# Side-chain swaps in a nanobody against a Paenibacillus protein

The target is a nucleotidyltransferase domain-containing protein from Paenibacillus.

Target sequence: MQNIFEVAHTLVNHVRANFPEDIALIAYYGSYAQGTAAKRSDLDFFFIPATSDGYRASLQFVLEDISFDFWPISWERAERMAAFEEPQTTIIANCEILYVRSDEDCARFLKLRETTLQMSR

Starting nanobody, numbered sequentially rather than by an antibody scheme: EVKLVESGGGLVQPGGSLRLSCAASGSLSSLVLVGWYRQTPGKQRDLVADIVGDTNIKYGDSVKGRFTISRDNTKNTVYLQMNSLKPEDTAVYYCYGLSKYGPHYWGQGTQVTVSS

The predicted pose of the binder on its target:
């Protein structure tokens, strides 16, 4: 089983080196992989692109043959998820943040998380 | 679900031109990034060109000024116009797409051979 912290370190280093202004946030959520409740290979990573160039970060991992999910969630989609307007709202509430580009990006995401928690009441 | 199918490859002499097409089965507009990669045997796939959205275009260094990528969402097709072809452009060319919902897709590839 791949160590999640080794994978996370590789992702963050890659983003810092190649996408320093283009990725607002990286996070993961365990145990949400489809049909794999009994498996420990269900690590799903997502990122929030800050610029259109940021979408290319997903492509870099595909080219490097890294075998895990690292997929984009736009700010607009994250807002809809936090407002219960899309499925997978628990991703916003329960994810573990690995990287933020700035304090402003961190604060923006935490406001979405707060919104999700209040709406679930 | 999107399937990508390339066409337009073939044999061409140095200095010639080819136009590759990538037909999408499904909505091309669901793909936030589309592009072309190429691979020679034993090597990693290399970026040829991609488009994010409609206007953010990137080219590989070896093809700048010679190749042009475009997308036509109404025809669900991505194009690669290849001019001034060189023997080192010989490769299998793959169409690639990244969905705004997460999944990525590869075509099966089309062979381009540049030789006298």
């Amino acid at each position: 089983m791949q160590n999640i912290f080794e994978v996370a370190h590789t992702l963050v280093n890659h983003v810092r080196a190649n996408f320093p202004e283009d990725i607002a946030l990286i996070a993961y959520y365990g145990s949400y992989a489809q049909g794999t409740a009994a498996k420990r290979s269900d690590l799903d990573f997502f990122f929030i692109p800050a610029t259109s160039d940021g979408y290319r970060a997903s492509l870099q991992f595909v080219l490097e043959d890294i075998s895990f999910d690292f997929w984009p969630i736009s700010w607009e989609r994250a807002e809809r998820m936090a407002a219960f307007e899309e499925p997978q709202t628990t991703i916003i509430a329960n994810c573990e943040i690995l990287y933020v580009r700035s304090d402003e990006d961190c604060a923006r995401f935490l406001k979405l998380r707060e919104t999700t928690l209040q709406m679930s009441r | 679900e999107v399937k990508l199918v390339e066409s337009g490859g073939g044999l061409v002499q140095p200095g010639g031109s080819l136009r590759l097409s990538c037909a999408a089965s499904g909505s091309l507009s669901s793909l936030v990034l589309v592009g072309w990669y190429r691979q020679t045997p034993g090597k990693q796939r290399d970026l040829v060109a991609d488009i994010v959205g409609d206007t953010n275009i990137k080219y590989g260094d070896s093809v700048k000024g010679r190749f042009t990528i475009s997308r036509d969402n109404t025809k669900n097709t991505v194009y690669l116009q290849m001019n001034s072809l060189k023997p080192e452009d010989t490769a299998v060319y793959y169409c690639y797409g990244l969905s705004k919902y997460g999944p990525h897709y590869w075509g099966q590839g089309t062979q381009v051979t540049v030789s006298s």

Every structure and outcome here is computed, and none rests on measurement.

## Trial 1: G102L

G102, in the binder's CDR3, only grazes target W71. With leucine in its place, predicted binding gets much worse than for the starting design, which remains the reference, meaning the best design so far.

The variant has no reliable pose. The site may lack room for a side chain, or the loop may need a backbone shape that favors glycine.

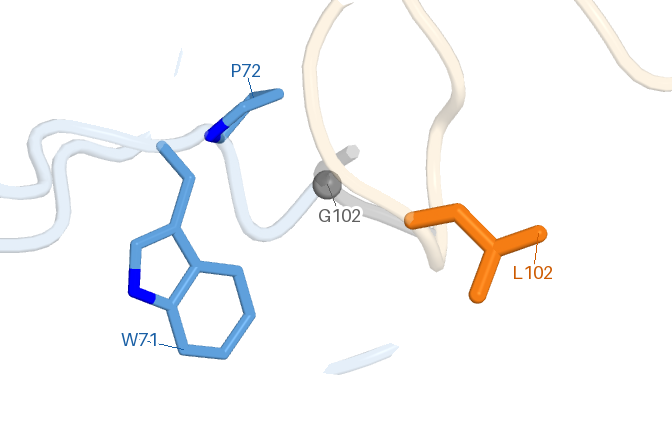
G102L is laid onto the reference pose near target W71 and P72, with the old residue gray, the new one orange and target residues blue. Only one of the repeated predictions is pictured each time, with dashes for its possible hydrogen bonds; a bond that most other predictions lack is treated as absent in the text.

## Trial 2: I57V and Y96Q

Binder I57, in CDR2, brushes target R56, while Y96, in CDR3, rests against target L59. Compared with the reference, the binder carrying both swaps shows a large loss of predicted affinity, and neither is kept.

Its placement is uncertain. Trading an aromatic ring for a polar amide beside leucine could be costly, but that effect cannot be separated from I57V.

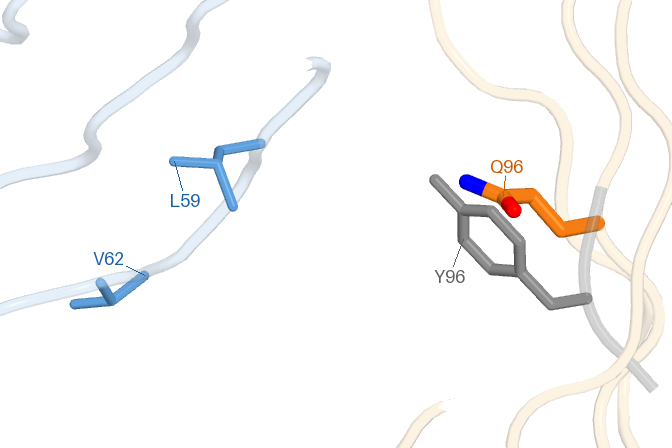
Y96Q is shown with target L59 and V62.

## Trial 3: L31I

Binder L31, in CDR1, makes no lasting contact with the target. The swap to isoleucine is predicted to reduce affinity, so leucine stays.

No dependable pose emerges, and the contacts do not explain the loss.

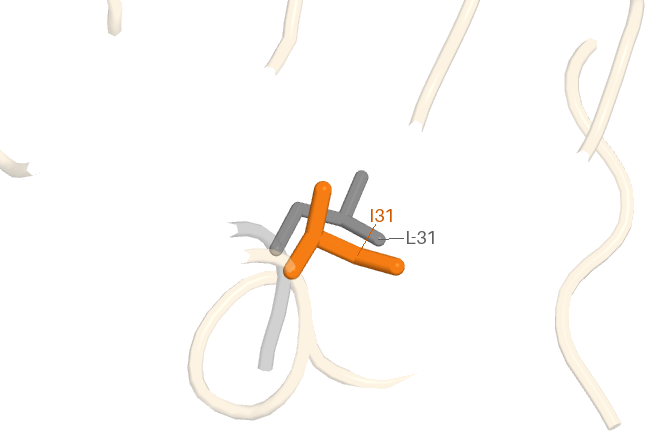
L31I is shown with no target residue near enough to draw.

## Trial 4: L33F and G102Y

Binder L33, in CDR1, lies against target R56 and L59, and G102 skims target W71. Modeling suggests that with aromatic residues at both positions the binder loses much of its affinity. The reference stands.

The variant cannot be placed reliably. Either ring might crowd the interface, and position 102 has already proved sensitive.

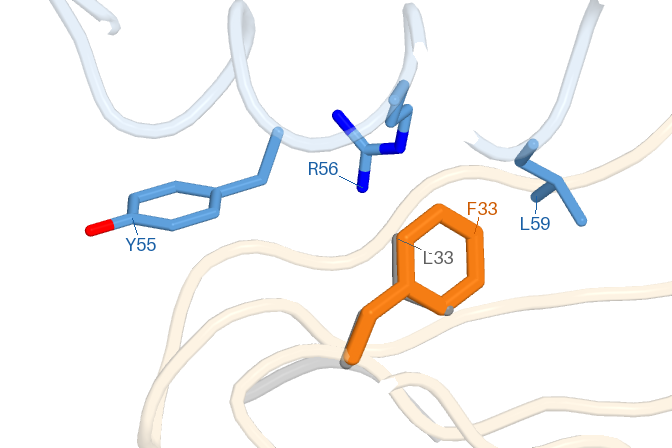
L33F is overlaid on the reference pose beside target Y55, R56 and L59.

## Trial 5: N56S

Binder N56, in CDR2, hydrogen-bonds to target S52, D53 and R56, and its backbone also bonds to that arginine. Once serine replaces it, the binder is expected to bind far more loosely, so asparagine stays.

The pose is unresolved. Serine is shorter and has fewer bonding groups than asparagine, so it probably cannot sustain the same network.

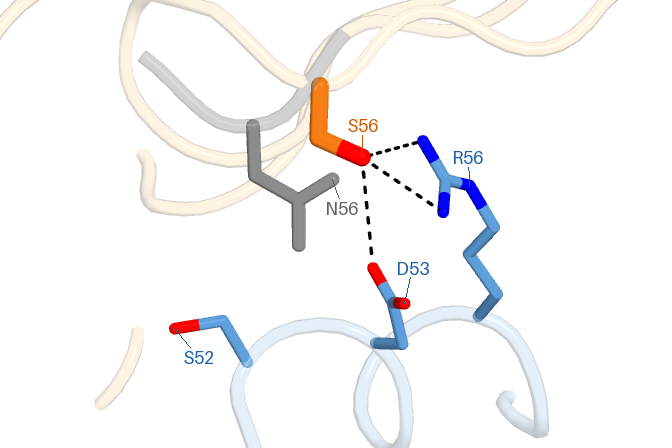
N56S is shown with target S52, D53 and R56.

## Trial 6: L33M, N56S and Y101F

Binder L33 contacts target R56 and L59, N56 bonds to target S52, D53 and R56, and Y101 in CDR3 lightly touches target W71 and R77. With these three swaps, predicted binding gets much worse, and all are dropped.

No trustworthy pose results. Because N56S is damaging alone, the trial says little about its companions.

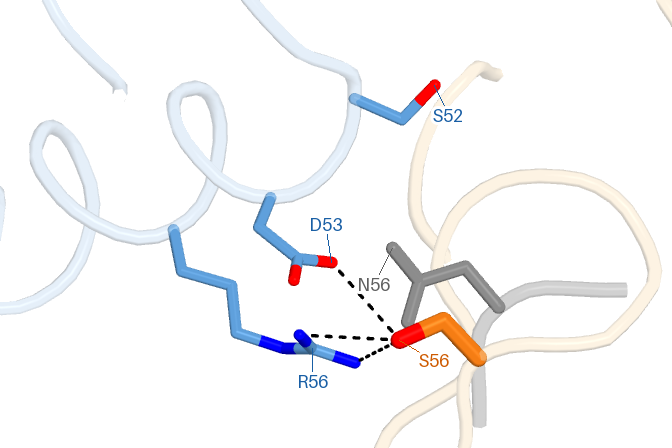
N56S appears beside target S52, D53 and R56.

## Trial 7: K58D, L98F and K100I

Binder K58, in CDR2, lies along target R56. In CDR3, L98 rests on target P72, and K100 grazes target P72 and R77. Against the reference, the binder carrying these swaps shows a steep loss of computed affinity and is set aside.

With no settled pose, the cause is unclear. Removing two positive charges, adding a negative one and enlarging position 98 could each contribute.

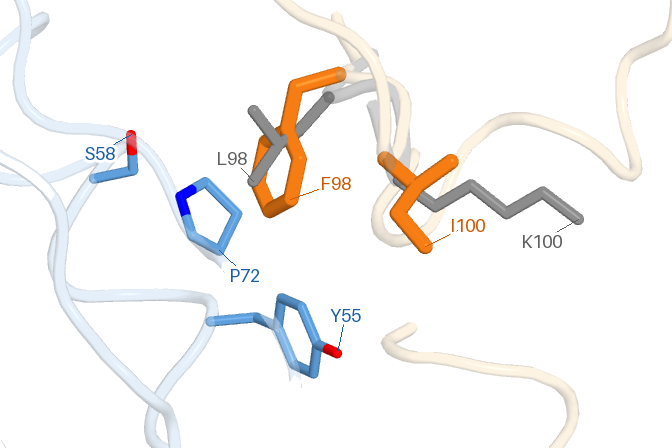
L98F and K100I are overlaid on the reference pose near target Y55, S58 and P72.

## Trial 8: N56E and L98M

Binder N56 bonds to target S52, D53 and R56, and L98 meets target P72. Swapping in glutamate and methionine is predicted to reduce affinity sharply, leaving the reference unchanged.

The new contacts are uncertain. Glutamate might seem suited to the target's arginine, but it lacks asparagine's hydrogen-bond donor and could repel target D53. L98M may share the blame.

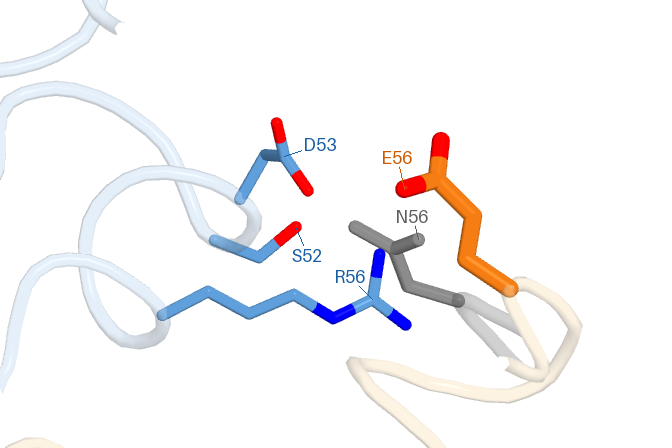
N56E is shown with target S52, D53 and R56.

## Trial 9: D50Y and L98G

Binder D50, in CDR2, sits against target R56 and forms a salt bridge with it, while L98 contacts target P72. Modeling suggests that the binder loses a great deal of affinity with these swaps, and both are discarded.

No clear pose is found. Tyrosine cannot supply the charge and glycine has no side chain to pack, so either could account for the loss.

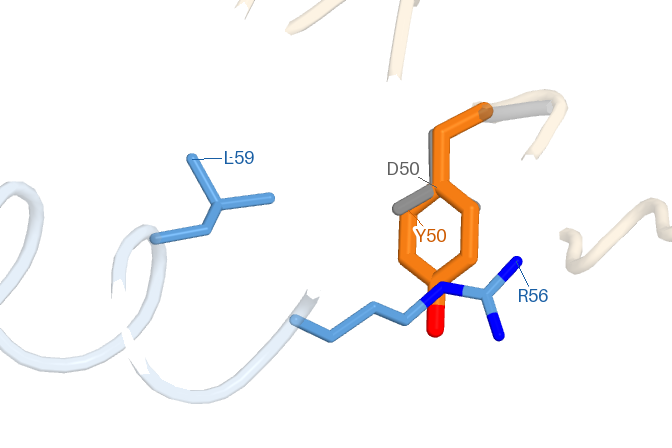
D50Y is overlaid on the reference pose near target R56 and L59.

## Trial 10: G102A

Alanine adds only a methyl group to binder G102, which just reaches target W71. Once this swap is made, the binder is expected to bind far more loosely, so glycine stays.

The pose is again unreliable. That alanine fails as leucine does suggests a need for glycine itself, perhaps for the backbone angles it allows.

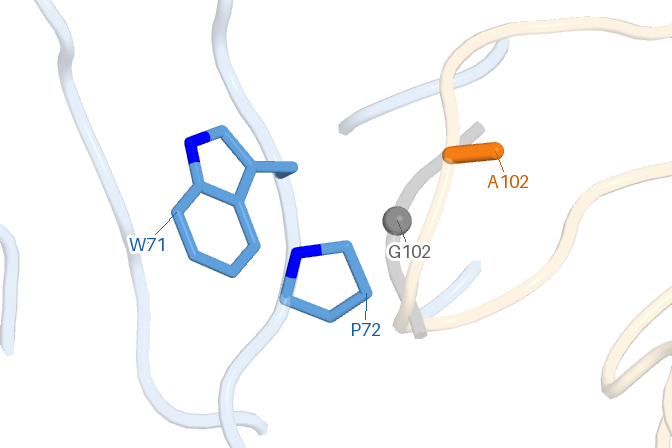
G102A is overlaid on the reference pose beside target W71 and P72.

## Trial 11: V32I, Y101D and H104R

Binder V32, in CDR1, rests on target Y55. In CDR3, Y101 brushes target W71 and R77, and H104 grazes target V62. With these three swaps, predicted binding gets better, and the variant becomes the reference.

The pose shifts, with binder I32 still on target Y55. Binder D101 lies against target R77, bonds to it through its own backbone and forms a salt bridge with target R80. Binder R104 forms a salt bridge with target D69, packs against Q60 and W71, and hydrogen-bonds to S58 and the backbone of L59 and F70. Target Y55 gains contact with binder L98 and loses it with V52.

Replacing marginal contacts with complementary charges is a likely source of the gain, although no single swap can be credited.

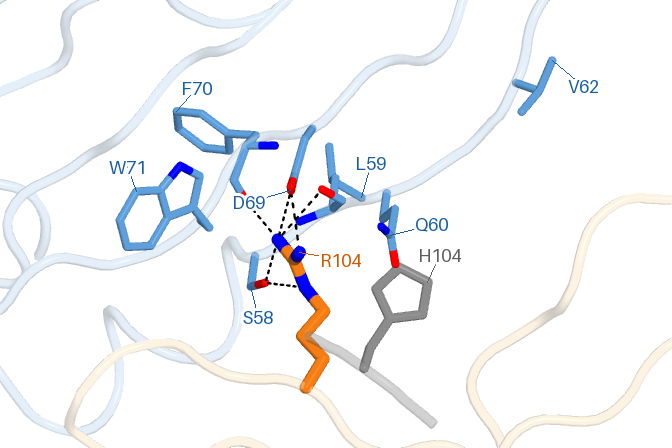
H104R is shown among target S58, L59, Q60, V62, D69, F70 and W71.

## Trial 12: G53D and P103N

Neither binder G53, in CDR2, nor P103, in CDR3, touches the target consistently. Compared with the reference, the binder carrying both swaps shows a gain in predicted affinity and takes its place.

Binder D53 now rests against target S52, while N103 still has no steady partner. The added contact may help, as may freeing the loop from proline. The gain comes even though binder D101 now sits near the like charge of target E86.

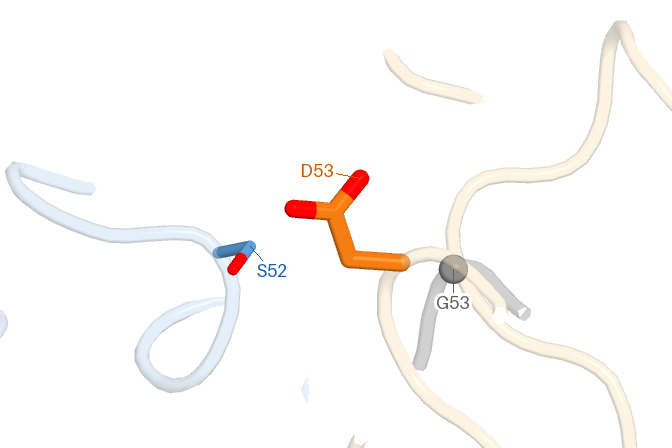
G53D is shown with target S52.

## Trial 13: L98I

In the current reference, binder L98 contacts target Y55 and P72. The swap to isoleucine is predicted to enhance affinity and is carried into a new reference.

Binder I98 keeps target Y55 but leaves P72. Target Y55 also gains packing from binder L33 and loses it from K100. Binder R104 lies against target W71 but gives up its bond to the F70 backbone. Since the two isomers are equal in size, the benefit probably comes from shape, with branching nearer the backbone improving the fit around the tyrosine.

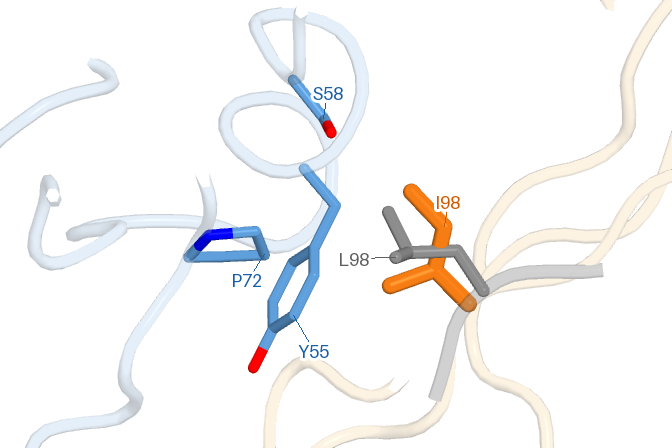
L98I is shown with target Y55, S58 and P72.

## Trial 14: D50Q and G102W

Binder D50 holds its salt bridge to target R56, and G102 skims target W71 and P72. Modeling suggests that with glutamine and tryptophan the binder loses much of its affinity. Neither swap is kept.

The variant has no convincing pose. Losing the charge pair and losing the glycine are both plausible causes.

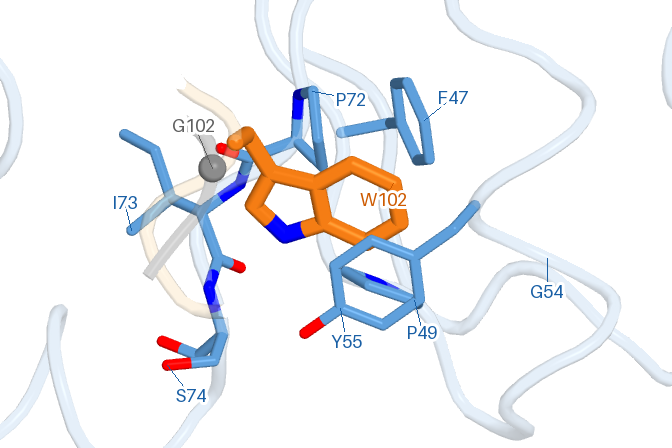
G102W is overlaid on the reference pose amid target residues including F47, Y55, P72 and I73.

## Trial 15: L33W, D101Y and G102W

Binder L33 contacts target Y55 and R56, D101 engages target R77 and R80 near E86, and G102 grazes target W71 and P72. Once all three become aromatic, the binder is expected to bind far more loosely, so the reference stands.

In a shifted pose, binder W33 keeps the same partners, and W102 spreads over target Y55, S58, W71 and P72. Binder Y101 lies against target R77 and E86 without the former salt bridge or backbone bond. Elsewhere some contacts form, but binder I32 and V52 leave target S52, and D50 no longer packs against target R56. The added bulk apparently fails to repay what it disturbs.

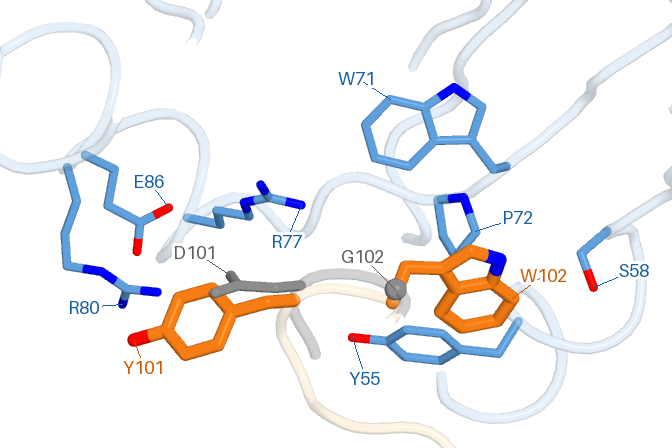
D101Y and G102W are shown near target Y55, W71, P72, R77, R80 and E86, with the old binder laid onto the new pose.

## Trial 16: I51S, S99A and G102A

Binder I51 in CDR2 makes only glancing contact with target R56, as does S99 in CDR3 with target Y55, and G102 with target W71 and P72. With these swaps, predicted binding gets much worse, and none is retained.

Binder S51 and A99 remain marginal. A102 settles against target W71 and P72, while binder D101 stops packing against target R77 and is no longer near E86. The methyl group may distort CDR3, consistent with the loss from G102A alone, though the other swaps could contribute.

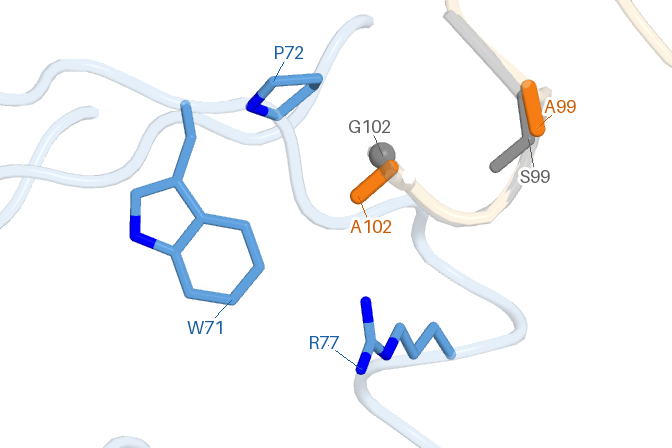
G102A and S99A are shown with target W71, P72 and R77.

## Trial 17: V52W and N56Q

In CDR2, binder V52 lies against target S52 and R56, and N56 bonds to target D53 and R56. Relative to the reference, the binder carrying both swaps shows a large loss of computed affinity and is dropped.

Its position on the target is uncertain. Tryptophan may crowd the site, and glutamine's extra methylene may carry the amide past its partners.

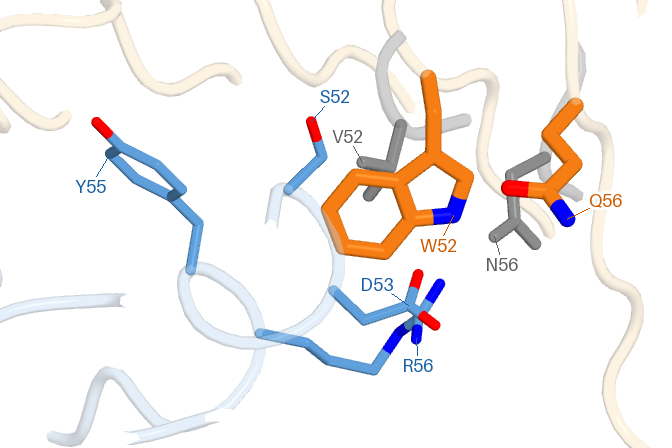
V52W and N56Q are shown with target S52, D53, Y55 and R56.

## Trial 18: D50G

Binder D50 lies against target R56 and pairs with its charge. The swap to glycine is predicted to reduce affinity greatly, so aspartate stays.

No reliable pose remains. This swap isolates position 50, and the losses in variants with tyrosine or glutamine there also fit a need for the salt bridge.

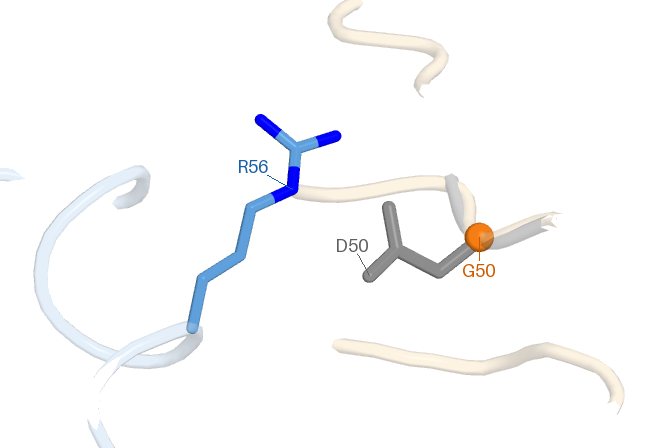
D50G is overlaid on the reference pose beside target R56.

## The resulting design

The best design overall is the reference from trial 13, carrying V32I, G53D, L98I, Y101D, P103N and H104R. It is predicted to bind far better than the starting nanobody, and its interface is modeled with confidence.

Final sequence: EVKLVESGGGLVQPGGSLRLSCAASGSLSSLILVGWYRQTPGKQRDLVADIVDDTNIKYGDSVKGRFTISRDNTKNTVYLQMNSLKPEDTAVYYCYGISKDGNRYWGQGTQVTVSS

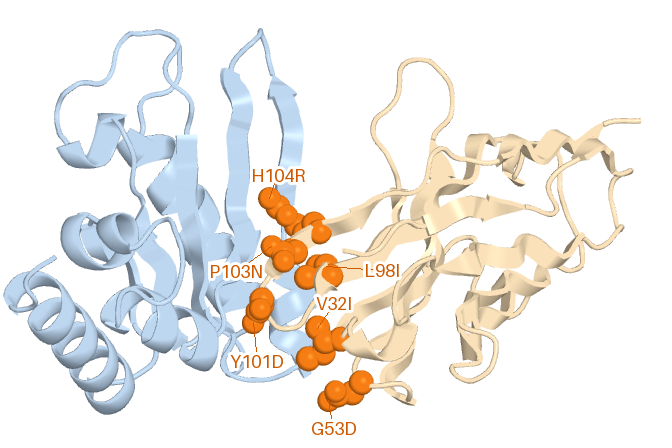
The whole complex shows the target in pale blue, the binder in pale orange and the side chains that differ from the start as orange spheres.

## What this target wants from a binder

The predictions favor a CDR2 that surrounds target R56, with aspartate at binder position 50 for the salt bridge and asparagine at 56 for hydrogen bonds to target D53 and R56. Single swaps support both choices. Binder V52 and K58 flank the arginine, and binder D53 hydrogen-bonds to target S52 in the final model.

Around target Y55, they favor medium-sized aliphatic side chains: binder I32, L33 and I98. Only the benefit of isoleucine over leucine at 98 is isolated. In CDR3 they favor complementary charges, with binder D101 facing target R77 and R80, and binder R104 reaching target D69 beside Q60 and W71, although these two arrive together with I32.

The predictions argue against removing the charge at binder position 50, replacing the asparagine at 56, or putting even a small side chain on G102. Every variant that introduces an aromatic residue at 33, 50, 52, 98, 101 or 102 also fares much worse, though always alongside other swaps. On this surface, the models favor matched charges and compact packing over added bulk.